# Nanobody substitutions against an Inovirus Gp2 family protein

Target, an Inovirus Gp2 family protein from Yersiniaceae: MERLNEKLTDAQLIHRELQSAIDHYPRLAAFRFSLRQPDVDALRLPEETVVQFIHALQQMTHRYIEIRQSEGKAAPPTMLRVLWGMGTSRDIQVILMLNLSTFCCRQQQEGAETVLALIRQAWTATCRDTSFTTEPQVFFPSEPCVLACRTIPAKLTAQHEVLRNIARQLPAPVAFYRSNV

Starting nanobody, numbered sequentially: QVQLQESGGGLVQPGGSLRLSCAASGFTSSLRVMGWFRQAPGKEREFVAASLRRPSITNYADSVKGRFTISTDNAKNTVYLQMNSLNSGDTAVYYCAATRRMILGYFDPEDFDYWGQGTQVTVSS

Here is the predicted structure of the unmutated complex.
């Protein structure tokens, strides 16, 4: 019976990827959002779209790091780790995990706002090739950023559970993308 | 079960070309990704290239971009690795790998469920 194996496979992927991300970065941030494709791209596959989005985001992250470092500010590199599932209409449900320290400011909110802006810019760039007037949209929940920080061990177990619960809500089948550093 | 059989390895001079093939047999209809890893003596197995089967989406390790091309023949359940501009750093045992999981981007060996036996590629002056 393959249906039980497929469900356990997604759960194993989610667990492994979340744990790997937490282990890799002492201050992990996870961002939840939905990407709405323009209507004209009905034949465009979501796998291709996600790859293009992540490449655009990588380029923008690289530029952000370069600018910060040229100003003498800390901006360590980050791998982009993405869990995603297809929505039923046009929406791609996404959890993006990255090194919070790359974008760390005096307050975590400023870093999070920077990432949200880059997500919007990357999605706009990804959708630029369409010949129609429907604007690309990114939808964020009220609290799009969830933390998992090994540097605050008292909170880590609860933060990890929040991430697991959020990731389990992704529409099946769940896929993942891991960028190069 | 799924069995992977590599072929096409051998000895080649620097700057030369070689084409590897990997045929999958058994319960192949659920395979999502096929790709290649390599292992030089005394080193860990490293990612070379992989392709999602439907749609065809490819990814490459930085060390081989522009020199290697992965392609697939889904009707034959076969993946190919065209290796051009070979240098001594490409000497390794090359392994075909496959998984039923939907994985994109960069890969670790743990992402793959099925492995071939390996084929030796040697680049010597």
């Amino acid at each position: 019976m393959e249906r039980l194996n497929e469900k356990l496979t997604d759960a194993q992927l989610i667990h492994r990827e979340l744990q790997s991300a937490i282990d890799h970065y002492p201050r992990l941030a996870a961002f939840r959002f939905s990407l709405r494709q323009p209507d004209v791209d009905a034949l465009r596959l979501p796998e291709e779209t996600v790859v293009q989005f992540i490449h655009a985001l990588q380029q923008m992250t690289h530029r952000y790091i370069e600018i910060r470092q040229s100003e003498g500010k800390a901006a360590p590199p980050t791998m982009l780790r993405v869990l995603w599932g297809m929505g039923t209409s046009r929406d791609i449900q996404v959890i993006l995990m990255l090194n919070l320290s790359t974008f760390c400011c005096r307050q975590q909110q400023e870093g999070a706002e920077t990432v949200l802006a880059l997500i919007r810019q990357a999605w706009t760039a990804t959708c630029r090739d369409t010949s129609f007037t429907t604007e690309p949209q990114v939808f964020f929940p009220s609290e799009p950023c969830v933390l998992a920080c090994r540097t605050i061990p008292a909170k880590l177990t609860a933060q990890h559970e929040v991430l697991r619960n959020i990731a389990r809500q992704l529409p099946a089948p769940v896929a993942f993308y891991r960028s190069n550093v | 079960q799924v069995q992977l059989q590599e072929s096409g390895g051998g000895l080649v001079q620097p700057g030369g070309s070689l084409r590897l093939s990997c045929a999958a047999s058994g319960f192949t209809s659920s395979l999502r990704v096929m790709g290649w890893f390599r292992q030089a003596p005394g080193k860990e197995r490293e990612f070379v290239a992989a392709s999602l089967r439907r749609p065809s989406i490819t990814n490459y390790a930085d060390s081989v971009k522009g020199r290697f091309t992965i392609s697939t023949d889904n009707a034959k359940n076969t993946v190919y690795l065209q290796m051009n501009s070979l240098n001594s750093g490409d000497t390794a045992v090359y392994y075909c790998a496959a998984t039923r999981r939907m994985i994109l981007g960069y890969f670790d060996p743990e992402d793959f469920d099925y492995w071939g036996q390996g084929t030796q590629v040697t680049v010597s002056s």

All structures and binding effects here are computed, not measured, and may be mistaken.

## Step 1

Q: The binder's CDR3 residue Asp108 forms a salt bridge with target Arg178. Does D108E reduce affinity?

A: No, predicted affinity increases. Glu108 only grazes Arg178, so the contacts leave the gain unexplained. This variant becomes the reference, the best design so far, on which the next substitution is made.

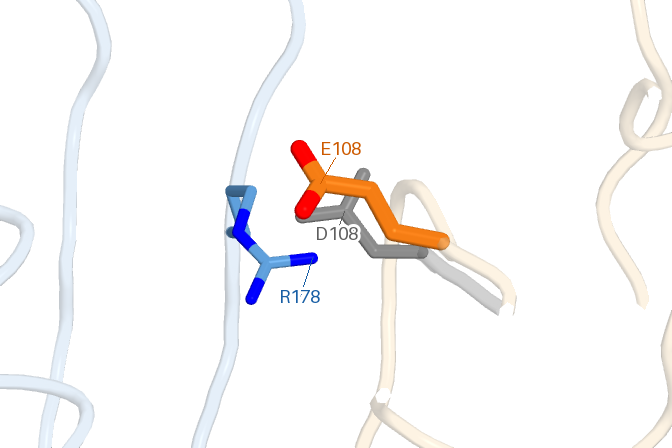
D108E beside target Arg178, with the old side chain gray, the new one orange and target residues blue. In every panel, a dashed line is a polar contact in that particular model; the text follows the consensus of the predictions, so the two can differ.

## Step 2

Q: Binder Ile57, in CDR2, rests against target Glu47, Glu48 and Val51. Comment on whether I57L favours or disfavours binding.

A: It disfavours predicted binding and is dropped. Leu57 misses Val51, and binder Leu52 and Pro55 lose Glu47. Isoleucine's branching near the backbone may fit this helix better.

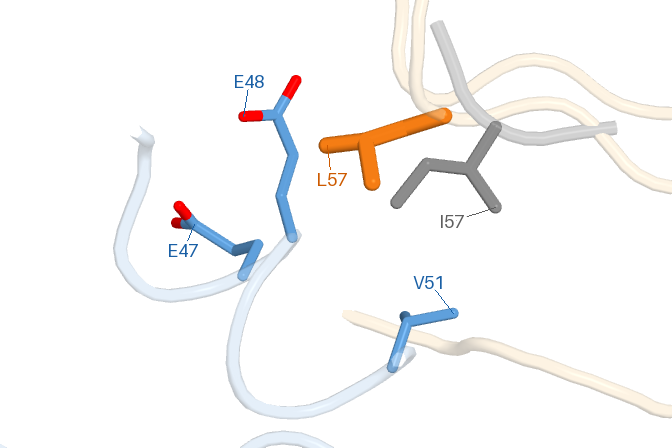
I57L with target Glu47, Glu48 and Val51.

## Step 3

Q: Binder Leu104, in CDR3, touches target Tyr177 and makes backbone hydrogen bonds with Phe176 and Arg178. Would L104M be considered affinity-maturing?

A: Yes, it is predicted to mature affinity and joins the reference. Met104 keeps those contacts and adds target Trp84, probably because its longer, flexible, nonpolar side chain can reach the ring.

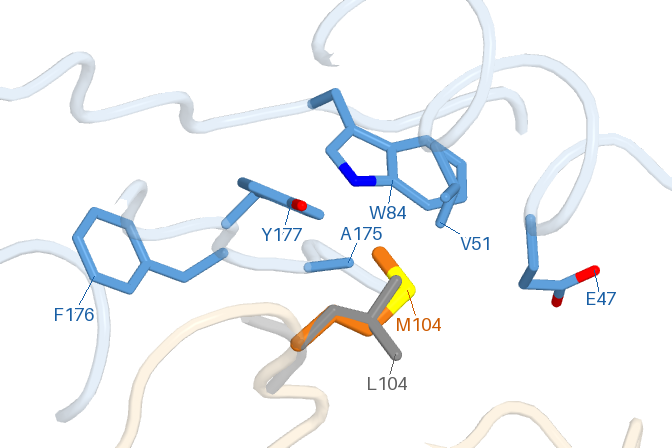
L104M with target residues including Trp84, Phe176 and Tyr177.

## Step 4

Q: Binder Arg54, in CDR2, only brushes target Glu47. Does R54Y reduce affinity?

A: No, predicted affinity seems steady, and the reference stands. Tyr54 lies against target Leu45, a contact that apparently adds little.

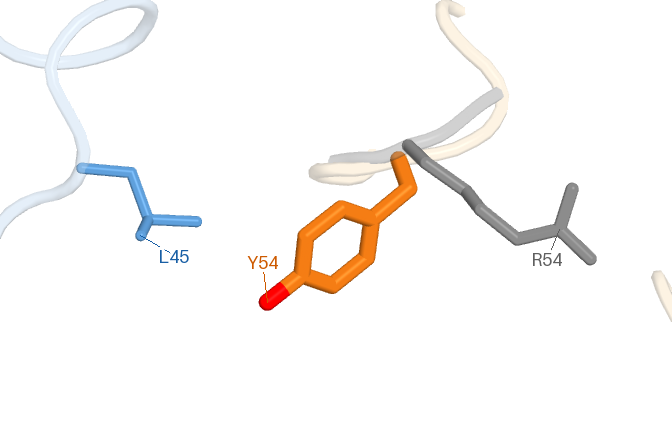
R54Y near target Leu45.

## Step 5

Q: In the binder's CDR3, Ile103 contacts target Leu13, while Gly105 skims Tyr177 and Arg178. Comment on whether I103H with G105N favours or disfavours binding.

A: The pair strongly disfavours predicted binding and is dropped. The binder docks differently, with His103 grazing Tyr177 and Asn105 against Arg178. Lost hydrophobic packing or lost glycine flexibility could be responsible.

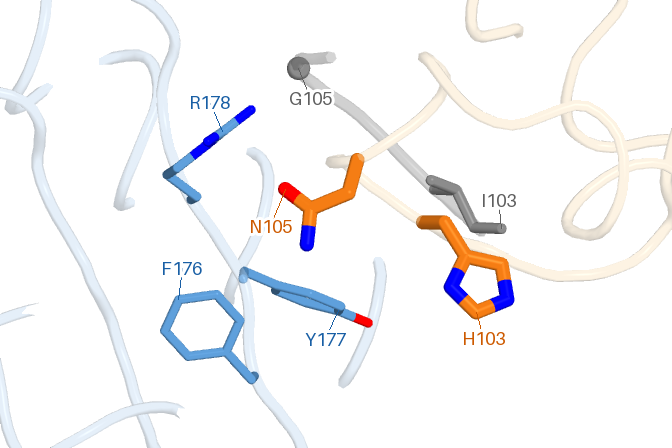
I103H and G105N with target Phe176, Tyr177 and Arg178, the old binder laid onto the new pose.

## Step 6

Q: Binder Gly105 lightly touches target Tyr177 and Arg178. Binder Asp111, also in CDR3, forms salt bridges with target Arg16 and Arg178, near the like-charged Glu17. Would G105L with D111E be considered affinity-maturing?

A: No, predicted affinity erodes sharply, and the reference stands. The variant cannot be placed reliably on the target, so its contacts are unknown. Both variants that replace Gly105 fare badly, but neither isolates it.

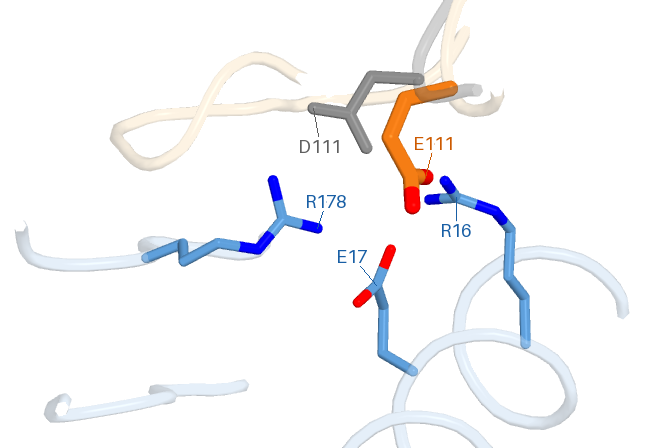
D111E with target Arg16, Glu17 and Arg178, the variant laid onto the earlier design's pose.

## Step 7

Q: With Met104 now present, binder Ile57 still contacts target Glu47, Glu48 and Val51. Does I57L reduce affinity here?

A: Yes, predicted affinity falls steeply, so Ile57 stays. Leu57 touches all three, but the pose shifts: binder Leu52 loses Glu47, and Pro55 loses Leu45 and Glu47. Shape at position 57 seems to matter for seating its neighbours.

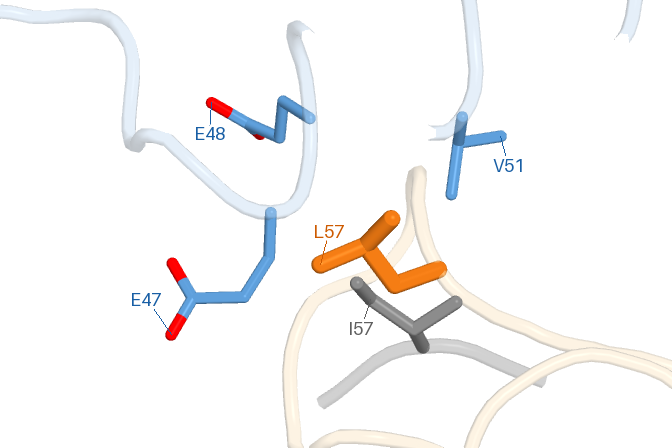
I57L in the Met104 background, with target Glu47, Glu48 and Val51.

## Step 8

Q: Binder Tyr106, in CDR3, hydrogen-bonds to target Arg178 through its backbone and leans on Asn180. Comment on whether Y106S favours or disfavours binding.

A: It is predicted to do neither and is not kept. Ser106 loses Asn180 but retains the backbone bonds and adds a hydrogen bond to Arg178's backbone. The ring appears dispensable.

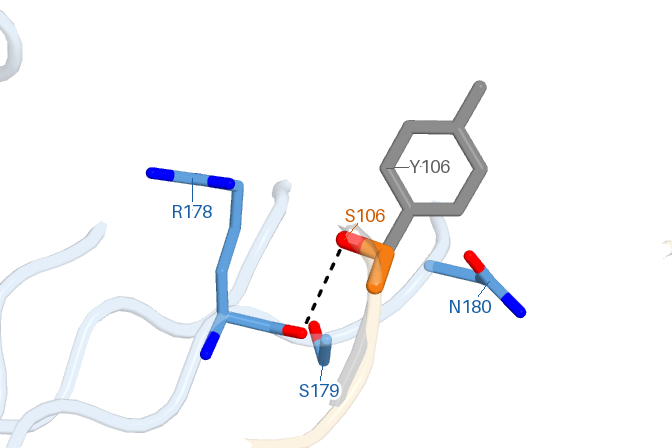
Y106S with target Arg178, Ser179 and Asn180.

## Step 9

Q: In the binder's CDR3, Phe107 grazes target Arg178 and Glu110 grazes target Arg16. Would F107Y with E110D be considered affinity-maturing?

A: Yes, computed affinity matures, and both enter the reference. The new residues remain marginal contacts, but binder Glu108 gains a salt bridge with Arg178, and Met104 reaches target Glu47. The benefit may be indirect, through loop positioning, and cannot be assigned to either substitution.

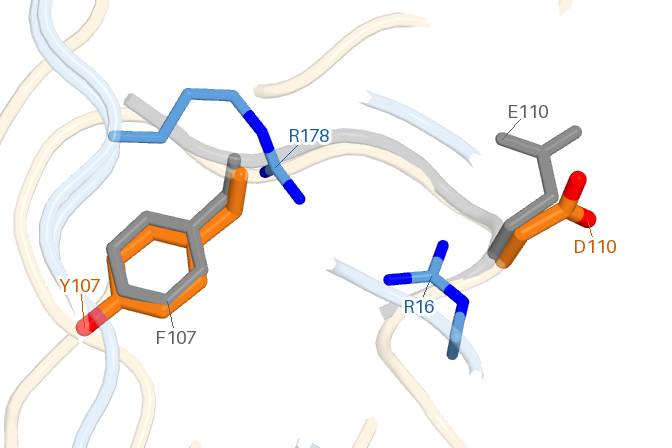
F107Y and E110D with target Arg16 and Arg178.

## Step 10

Q: Binder Ile57 sits against target Glu47, Glu48 and Val51. Does I57Y reduce affinity?

A: Yes, predicted affinity decreases, and Ile57 stays. The pose shifts, and Tyr57 leaves all three, merely brushing target Tyr177. The ring is probably too bulky for this spot.

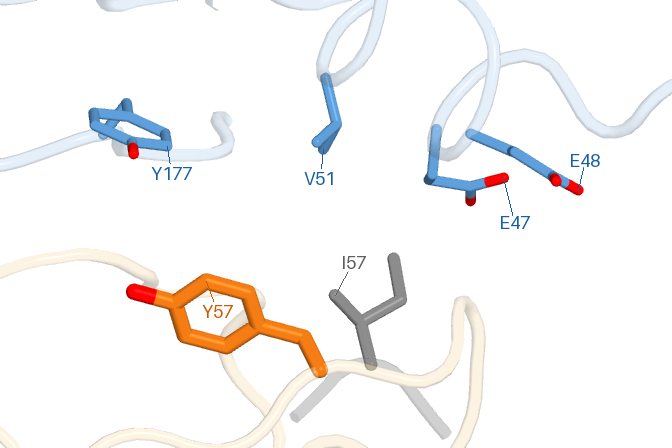
I57Y with target Glu47, Glu48, Val51 and Tyr177.

## Step 11

Q: Binder Arg54 now has no stable contact with the target. Comment on whether R54Y favours or disfavours binding here.

A: It does neither in the prediction, leaving the reference unchanged. Tyr54 also finds no lasting partner, and a new hydrogen bond between binder Ser29 and target Glu2 brings no evident benefit.

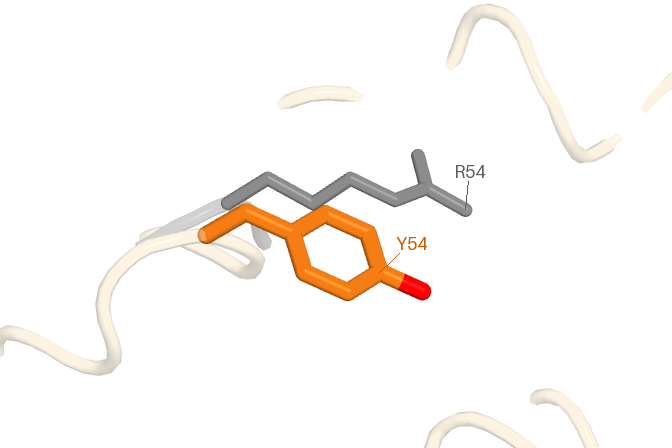
R54Y, with no target residue close enough to draw.

## Step 12

Q: Binder Met102, in CDR3, touches target Glu47 and Ala175 and pairs its backbone with Phe176. Would M102F be considered affinity-maturing?

A: No, it erodes predicted affinity and is dropped. Phe102 keeps these contacts and adds target Trp84, but the pose moves, and binder Leu52 and Ile57 lose Glu47. The rigid ring may displace CDR2.

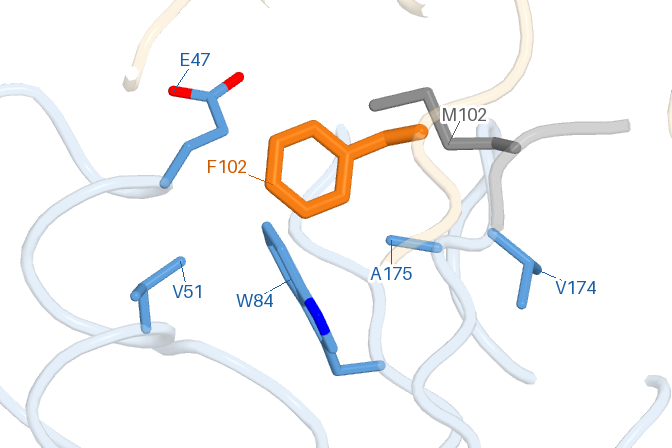
M102F with target residues including Glu47, Trp84 and Ala175.

## Step 13

Q: Binder Arg54 lacks a steady partner on the target. Does R54D reduce affinity?

A: No, predicted affinity seems steady, and Arg54 is retained. Asp54 has no partner either. Although binder Leu52 loses target Glu47 and Ile57 loses Val51, the charge reversal is tolerated, suggesting a peripheral position.

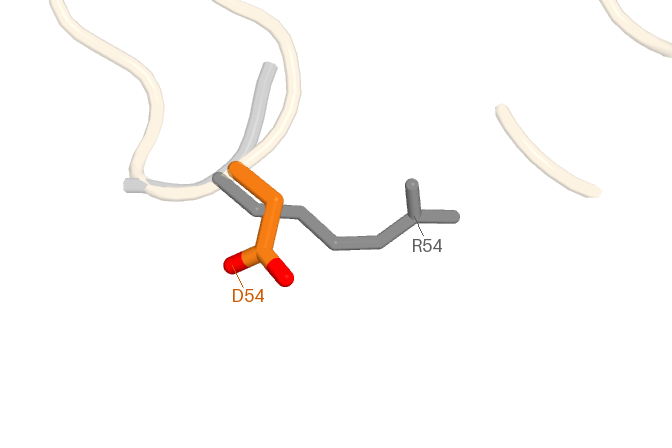
R54D, with no target residue near enough to show.

## Step 14

Q: Binder Ile57 contacts target Glu47, Glu48 and Val51, while binder Met102 contacts Glu47, Ala175 and the Phe176 backbone. Comment on whether I57L with M102L favours or disfavours binding.

A: The pair disfavours predicted binding and is dropped. In a shifted pose, Leu102 adds target Trp84, Leu57 loses Val51, and binder Pro55 loses Leu45 and Glu47. Since I57L alone does poorly, the effect of M102L is unresolved.

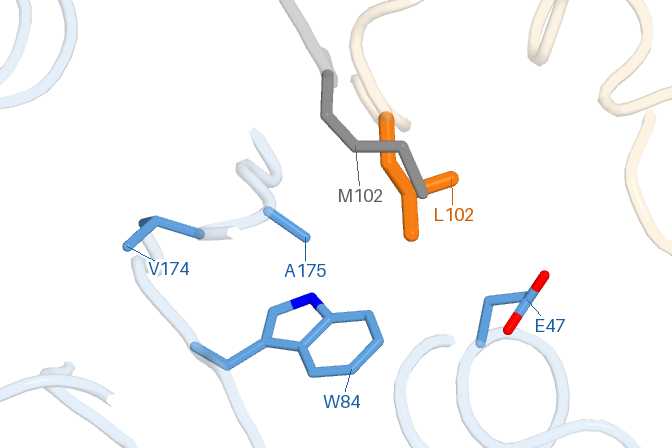
M102L with target Glu47, Trp84, Val174 and Ala175.

## Step 15

Q: Binder Met104 nestles against target Glu47, Trp84 and Tyr177, and binder Tyr106 against Asn180, while both make backbone bonds to the target. Would M104E with Y106Q be considered affinity-maturing?

A: No, predicted affinity erodes, and the reference stands. The backbone bonds survive a pose shift, and Gln106 hydrogen-bonds to Asn180. Glu104 bonds to target His55 but loses Glu47 and Trp84. As position 106 tolerates serine, the charge at 104 is the likelier cause, though it is not isolated.

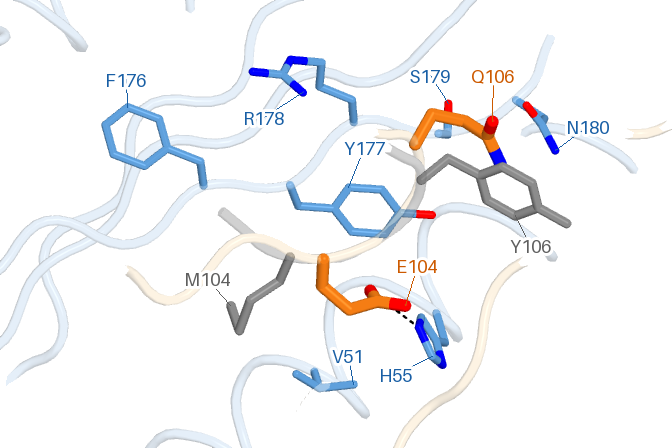
M104E and Y106Q with target residues including His55, Tyr177, Arg178 and Asn180.

## Step 16

Q: Binder Asp111 bridges target Arg16 and Arg178, close to Glu17. Does D111L reduce affinity?

A: Yes, predicted affinity drops sharply, so Asp111 stays. Leu111 only skims Arg16, both salt bridges vanish and the pose shifts. Pairing with the arginines apparently outweighs any repulsion from Glu17.

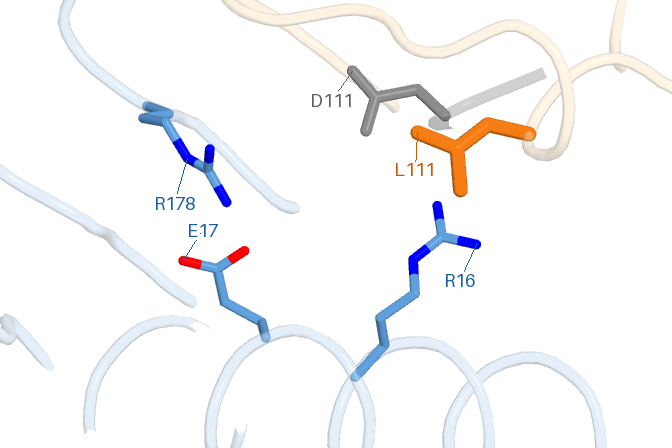
D111L with target Arg16, Glu17 and Arg178.

## Step 17

Q: Binder Ser29, in CDR1, makes no lasting target contact. Comment on whether S29A favours or disfavours binding.

A: It is predicted to do neither and is not kept. Ala29 also stays clear of the target, so the hydroxyl seems unimportant.

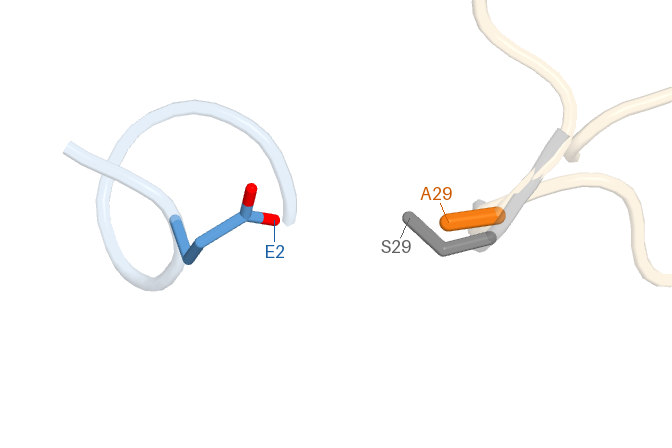
S29A near target Glu2.

## Step 18

Q: Binder Met104 lies against target Glu47, Trp84 and Tyr177, with backbone bonds to Phe176 and Arg178. Would M104D be considered affinity-maturing?

A: No, predicted affinity erodes severely, and Met104 stays. Asp104 keeps the backbone bonds and Tyr177 but loses Trp84 and Glu47 as the pose shifts. A short, charged side chain probably suits neither the aromatic surface nor the acidic neighbour.

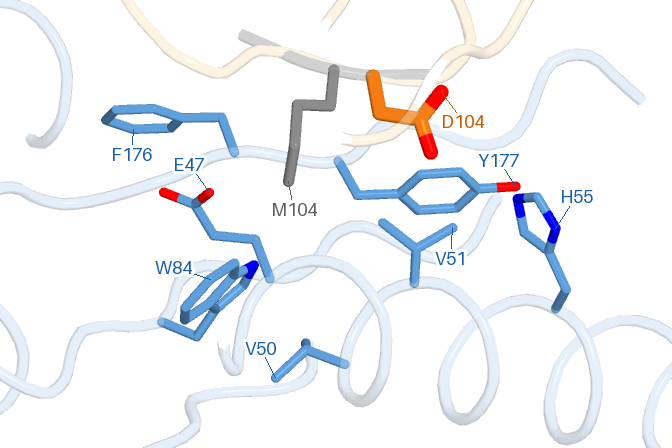
M104D with target residues including Glu47, Trp84 and Tyr177.

## The final design and what the target wants

The best design carries L104M, F107Y, D108E and E110D: QVQLQESGGGLVQPGGSLRLSCAASGFTSSLRVMGWFRQAPGKEREFVAASLRRPSITNYADSVKGRFTISTDNAKNTVYLQMNSLNSGDTAVYYCAATRRMIMGYYEPDDFDYWGQGTQVTVSS

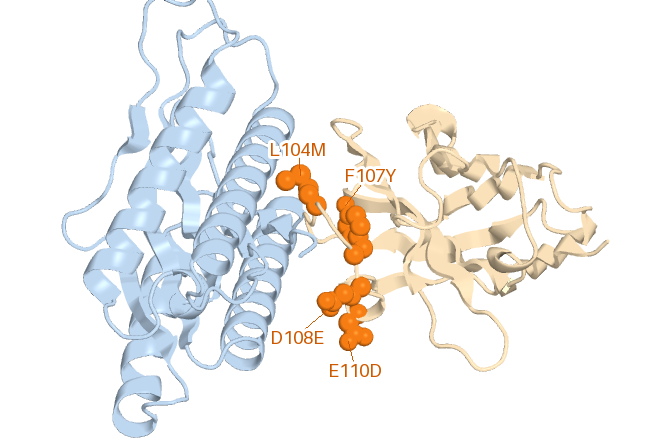
The whole final complex, with the target pale blue, the binder pale orange and side chains that differ from the start as orange spheres.

This design is predicted to bind far better than the start, with a confidently modelled interface.

The predictions favour a CDR3 that runs along the target's strand, with the backbones of binder residues 102, 104 and 106 bonded to target Phe176 and Arg178. Flexible, nonpolar methionines suit binder positions 102 and 104, the latter reaching target Trp84. Binder Ile103, against target Leu13, and Gly105 seem worth keeping, though neither is tested alone.

Target Arg16 and Arg178 call for acidic partners: binder Asp111 pairs with both, and Glu108 with Arg178. Binder Tyr107 and Asp110 are favoured as a pair. In CDR2, Ile57 is preferred against the target helix bearing Glu47, Glu48 and Val51, supported by binder Leu52 and Pro55.

Binder positions 29, 54 and 106 tolerate the single substitutions tried. The predictions argue against leucine or tyrosine at 57, phenylalanine at 102, acidic residues at 104 and loss of the negative charge at 111.